The target was a DUF1801 domain-containing protein from Chloroflexota.

Target sequence: MGTPFDYAVARLINACAYVKTAHDLATKWRLDLTGGFTLDLYFNETLGKYSYTLIQGSERVMGWDNAAHHPGLANFPHHAHRPDGRIVPSRLGGDPKVDLDQVRQEIETFLSARKLPAE

Starting minibinder sequence: NKAEEAKKIINEVIDTVENGGSFTKKEEDRIVARLKELGVKSDSPQMDAVKIVIAIAEALKKAKQ

Structure prediction before any mutation:
């Protein structure tokens, strides 16, 4: 059904130059990107829980989620998983309309640094 | 710029549906044709986003009947 999350995902697909294919998997969206990357986008409207994960092959490259596993970080429970394996504070607030644009910008920065072709 | 105009049109479609609007089949066909003129390919993720959003609007319209 049409949710604010679905519209935020559609906006990301429209704006992001690296998206090749989009799959609505019912429980999440999966976007195939250039360079063999995949972006999984999960948001639970009822619980306010999210997980946005950039994957290459079987490896998480980076991600953003609000699982309450890292007390002590600024803006807890929101956190980011960096490509170097560090877990750092995240600026995401839990609203996909705002958050997915931030996620898009960070992913584009990461992919452009690798000289991957943009669409 | 054709690419920027295409993005603008797609955002307008998303905005319309998010605010409760919908599109007739004729309007959908015109939107799709215009996006193709601007270089958006039929199998592109941008075209998929448009079709998904329009399909959501159709489903919501039917649910209100």
């Amino acid at each position: 059904m049409g949710t604010p999350f679905d519209y935020a995902v559609a906006r990301l697909i429209n704006a992001c130059a690296y998206v090749k294919t989009a799959h609505d998997l019912a429980t999440k969206w999966r976007l195939d990107l250039t360079g063999g990357f995949t972006l999984d986008l999960y948001f639970n409207e009822t619980l306010g829980k999210y997980s946005y994960t950039l994957i290459q092959g079987s490896e998480r490259v980076m991600g953003w989620d609000n699982a309450a596993h890292h007390p002590g970080l600024a803006n807890f429970p929101h956190h980011a998983h960096r490509p170097d394996g560090r877990i750092v504070p995240s600026r995401l607030g839990g609203d996909p309309k705002v958050d997915l644009d931030q996620v898009r910008q960070e992913i584009e920065t990461f992919l452009s640094a690798r000289k991957l072709p943009a669409e | 710029n054709k690419a920027e105009e295409a993005k603008k049109i797609i955002n307008e479609v998303i905005d319309t549906v998010e605010n409760g609007g919908s599109f007739t089949k004729k309007e959908e066909d015109r939107i799709v044709a215009r996006l193709k003129e601007l270089g958006v390919k039929s199998d592109s993720p941008q075209m998929d986003a448009v079709k998904i959003v329009i399909a959501i609007a159709e489903a919501l319209k039917k649910a209100k009947q």

Nothing was measured at the bench; all structures and effects on binding are computed predictions.

The first mutant carried I52K, in helix 3 of the binder, and its predicted effect was strongly positive. Isoleucine had rested against target W29. Lysine kept that contact and added a salt bridge to target D24. It probably suited the site because its hydrocarbon stem could lie along the indole ring while its charged tip reached the carboxylate. Binder Q46 also moved its hydrogen bond from target N14 to the backbone of I13. This mutant became the template, the best design so far and the basis for further mutations.

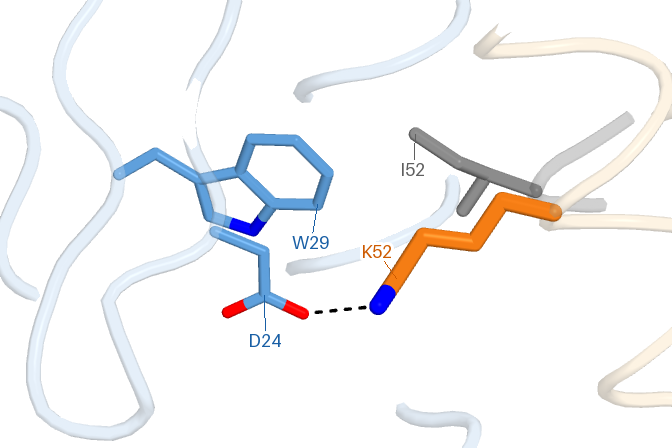
I52K beside target D24 and W29, with the old side chain in gray, the new one in orange and target residues in blue. The close-ups each come from a single predicted structure, whose polar contacts are dashed; the text follows the consensus of the predictions, so the two can differ.

Q46V, also in helix 3, was expected to hurt badly. Valine touched target N14 but had no polar group to keep the glutamine's hydrogen bond to the target I13 backbone. That bond may have mattered in this particular template, and new contacts elsewhere, with target T21 and M1, did not compensate. Q46 was kept.

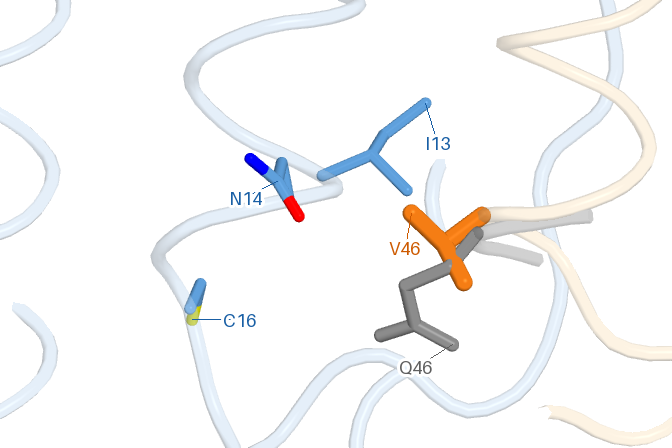
Q46V with target I13, N14 and C16.

For I14W/A49L/I56K, the predicted effect was strongly negative. In the template, binder I14 lay against target Y7, A10 and R11, binder A49 grazed target A10 and I13, and binder I56 met target G2 and Y7. The mutant could not be placed reliably on the target. Crowding by two larger side chains or a charge at a nonpolar contact could be responsible, but no single mutation could be blamed, and none was retained.

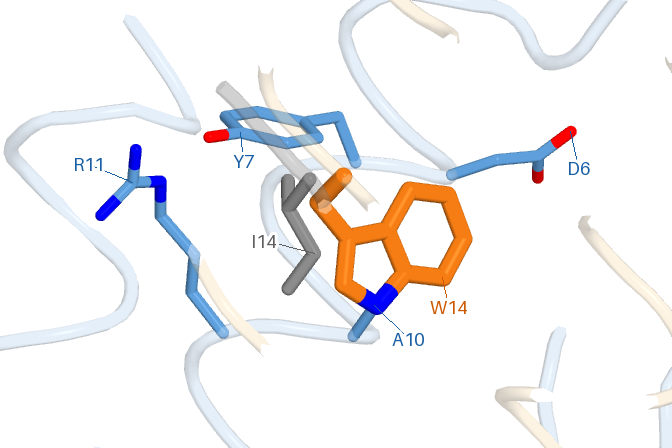
I14W with target D6, Y7, A10 and R11.

V17A, in helix 1, was expected to help. Alanine touched target Y7 as valine had, while binder V53 gained contact with that ring and binder I56 with target D6. The smaller residue may have let helix 3 settle closer. Binder Q46 lost its hydrogen bond to target I13, so that bond was apparently dispensable here. The template now carried V17A/I52K.

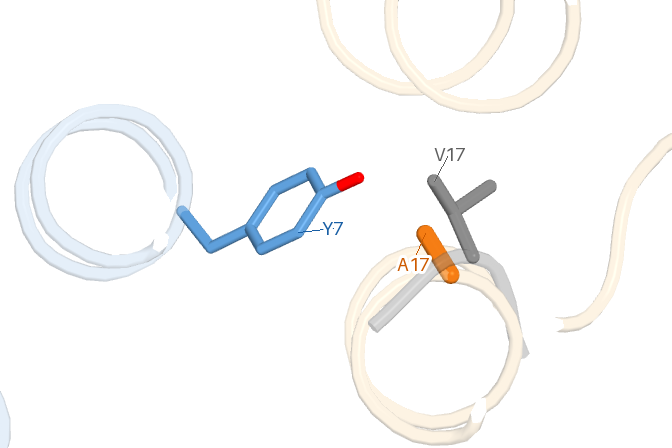
V17A next to target Y7.

The helix 2 mutation R30K made no appreciable predicted difference. Neither residue held a lasting contact with the target, and the positive charge was conserved. The template stayed as it was.

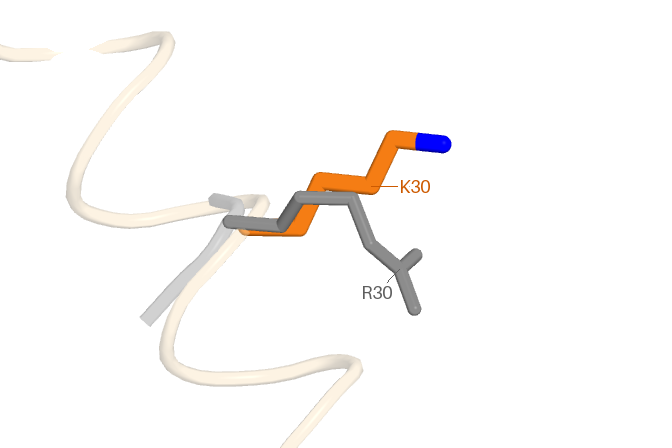
R30K, with no target residue near enough to be drawn.

The predicted effect of D15E/D48T/I54T was positive. In helix 3, D48 had made no stable contact, whereas threonine lay against target A22 and W29. An uncharged, methyl-bearing residue plausibly suited this nonpolar patch better than a carboxylate. In helix 1, E15 only brushed target R11, giving up the salt bridge made by D15, and position 54 stayed out of the interface. Binder K52 gained packing against target D6 and D24, and binder I56 reached target P4. The contributions could not be separated, and all three mutations entered the template.

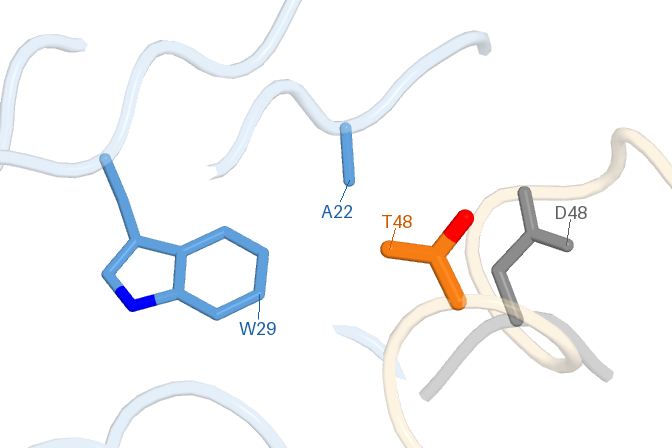
D48T with target A22 and W29.

K7T, in helix 1, was expected neither to help nor to hurt. This position bonded to target N14 through its own backbone, which threonine could supply as readily as lysine. The template kept K7.

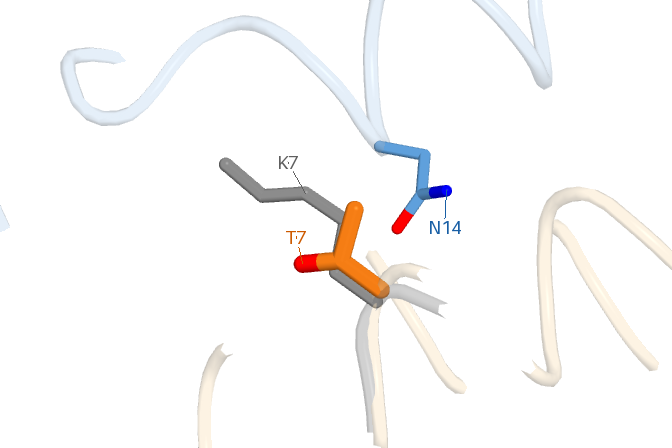
K7T beside target N14.

The reversion A17V was predicted to be neutral. Both residues touched target Y7, although with valine the backbone of binder A57 lost a hydrogen bond to that tyrosine. The earlier advantage of alanine therefore seemed to depend on the surrounding sequence. A17 remained.

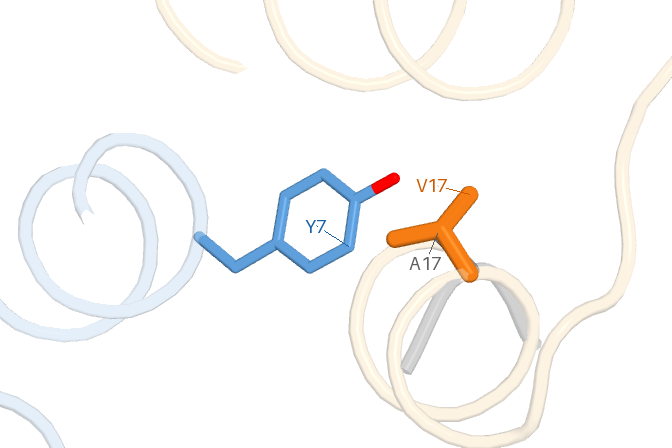
A17V next to target Y7.

Another reversion, K52I, had a strongly negative predicted effect. Lysine had spanned target D6, D24 and W29, but isoleucine reached only W29 and could form no salt bridge. Binder T48 also lost its contact with target W29, and binder I56 with target P4. Together with the first mutant, this pointed to the charge pair with target D24 as a major contributor, and K52 was retained.

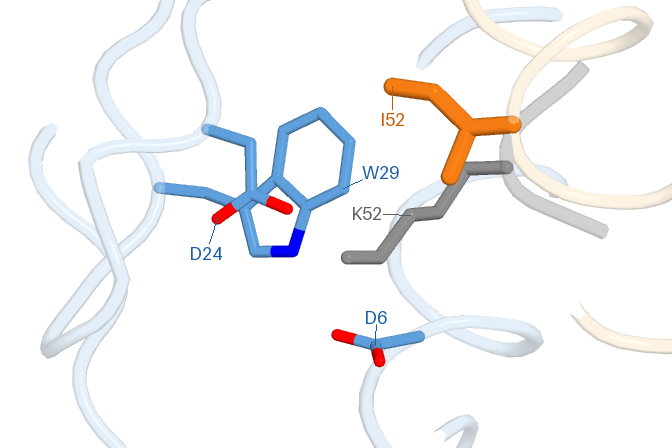
K52I with target D6, D24 and W29.

I14V/T48D/K52E was expected to hurt severely. No dependable bound arrangement emerged, so the new contacts were unknown. The mutations shortened the side chain facing target A10 and R11, returned a carboxylate to the patch at target A22 and W29, and reversed the charge facing target D6 and D24. Repulsion between acidic groups was a likely cause, though it was not tested alone. The template was unchanged.

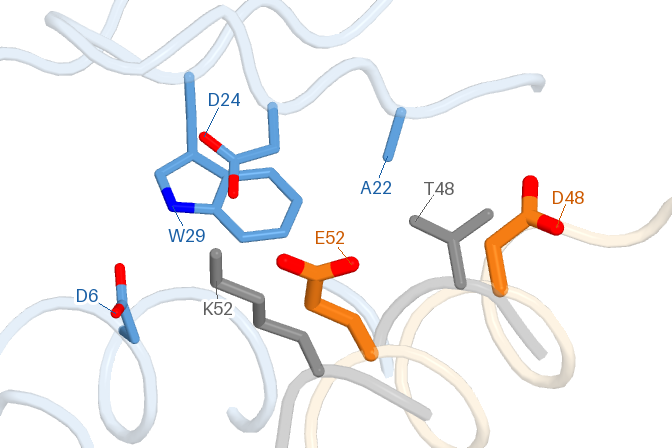
K52E and T48D with target D6, A22, D24 and W29.

With K7N, predicted binding stayed about level. Asparagine kept the backbone hydrogen bond to target N14 and added further bonds to that residue, including to its main chain. These brought no evident benefit, perhaps because they merely replaced bonds to water, and the mutation was not adopted.

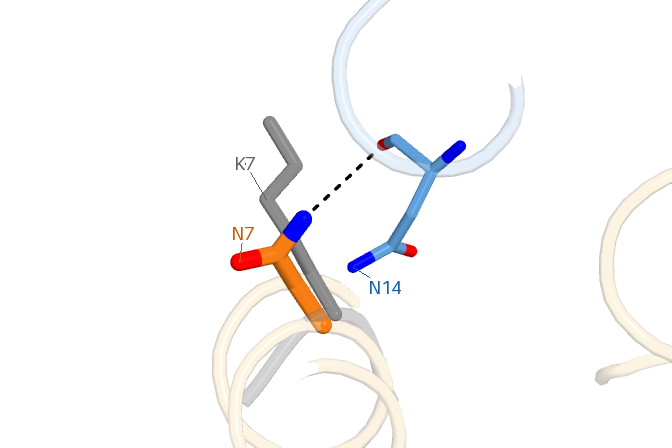
K7N beside target N14.

I10V, in helix 1, had a negligible predicted effect. Valine leaned on target N14 as isoleucine had, suggesting that the extra carbon contributed little. I10 stayed in the template.

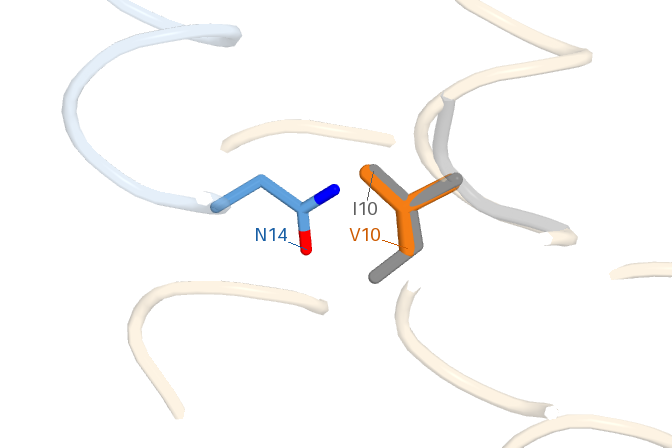
I10V beside target N14.

The helix 3 mutant K52Y/V53L/A57M was expected to hurt. Tyrosine still covered target D6, D24 and W29 and made a hydrogen bond to D6, but the salt bridge was gone. Binder L53 kept the contact with target Y7, whereas M57 lost the backbone hydrogen bond that alanine had made to it. The missing charge fitted the other results at position 52, although the accompanying mutations may have shared the blame. None was carried forward.

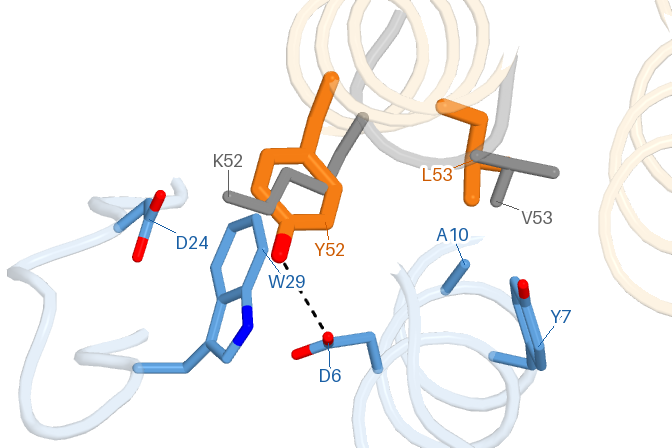
K52Y and V53L with target D6, Y7, A10, D24 and W29.

I14V/A17V/Q46V left the prediction essentially unchanged. Binder V14 exchanged target A10 for Y7 while staying on R11, and binder V17 still met target Y7. Binder V46 rested on target I13, which glutamine had only grazed. Q46 made no hydrogen bond to I13 in this template, which might explain why its replacement was now tolerated, though compensation by the other mutations was also possible. The template was kept.

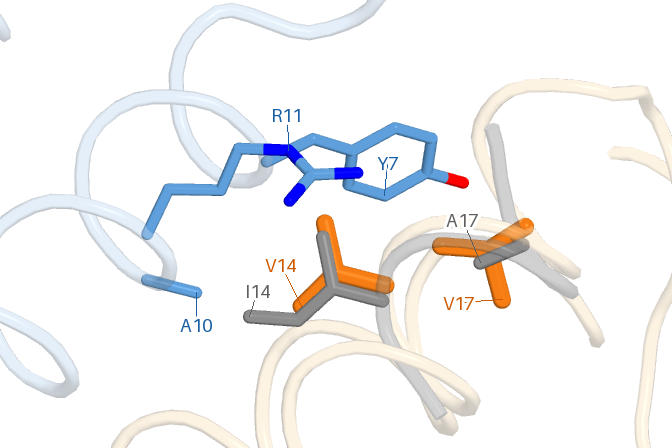
I14V and A17V with target Y7, A10 and R11.

For P45W, in helix 3, the predicted effect was large and negative. Proline had fitted against target V19, K20 and T21. Tryptophan lay on target I13 and N14 instead, and the binder shifted, separating its K52 from target D6 and its I56 from target P4 and D6. The indole was probably too bulky for the proline's site, and P45 was retained.

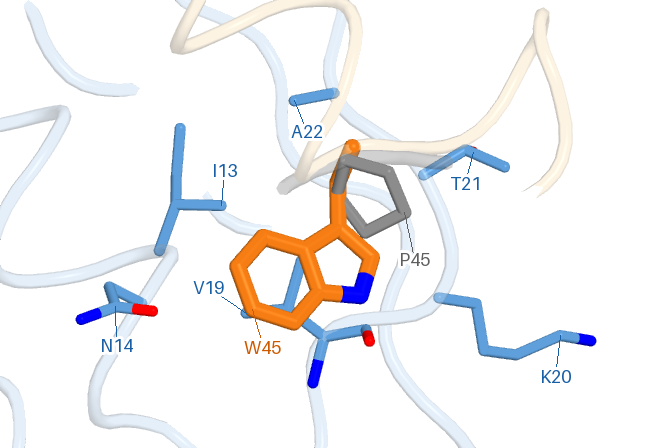
P45W with target I13, N14, V19, K20, T21 and A22.

V53F, in the same helix, was expected to hurt greatly. Valine had touched only target Y7, whereas phenylalanine also reached D6 and A10. However, binder A49 lost target A10 and I13, and binder T48 lost target W29. The ring seemed to gain its contacts by prying the neighbouring part of the helix away, and it was not adopted.

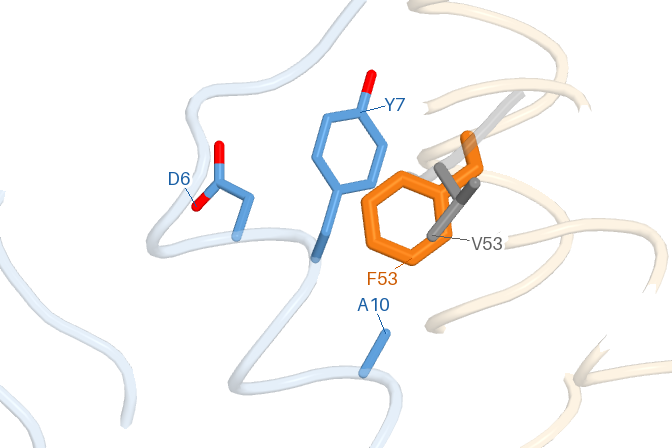
V53F with target D6, Y7 and A10.

The best design overall carried D15E/V17A/D48T/I52K/I54T and was predicted to bind far better than the start, with a confidently modelled interface.

Final sequence: NKAEEAKKIINEVIETAENGGSFTKKEEDRIVARLKELGVKSDSPQMTAVKKVTAIAEALKKAKQ

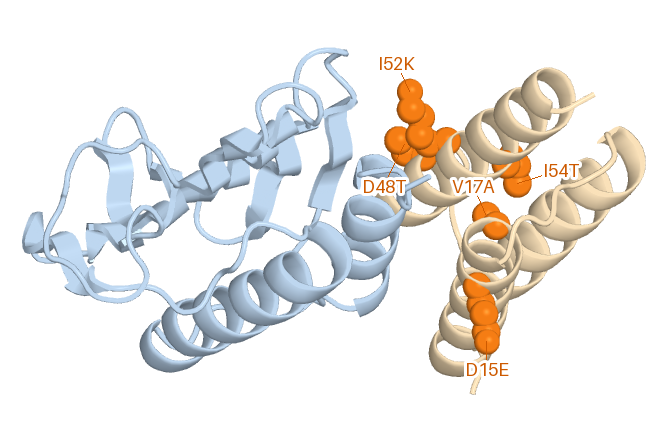
The final complex, with the target in pale blue, the binder in pale orange and side chains that differ from the start as orange spheres.

Overall, the predictions favored a binder that engaged this target through helices 1 and 3. The clearest preference was for lysine at position 52, long enough to lie on target W29 and charged to pair with target D24. Around it, the best design used compact side chains: P45 on target V19 to T21, T48 on target A22 and W29, A49 on target A10 and I13, and V53 on target Y7, which the nonpolar I56 also touched. Support for T48, A49 and I56 came only from combined mutations. In helix 1, aliphatic residues at 14 and 17 faced target Y7, A10 and R11, with alanine at 17 matching or bettering valine, while positions 7 and 10 tolerated the substitutions tried. Binder N11 bonded to target N14 and binder E18 paired with target R11, although neither was varied. The predictions disfavored losing the positive charge at 52, placing large aromatic rings at 45 or 53, and replacing Q46 with valine where it bonded to the target backbone.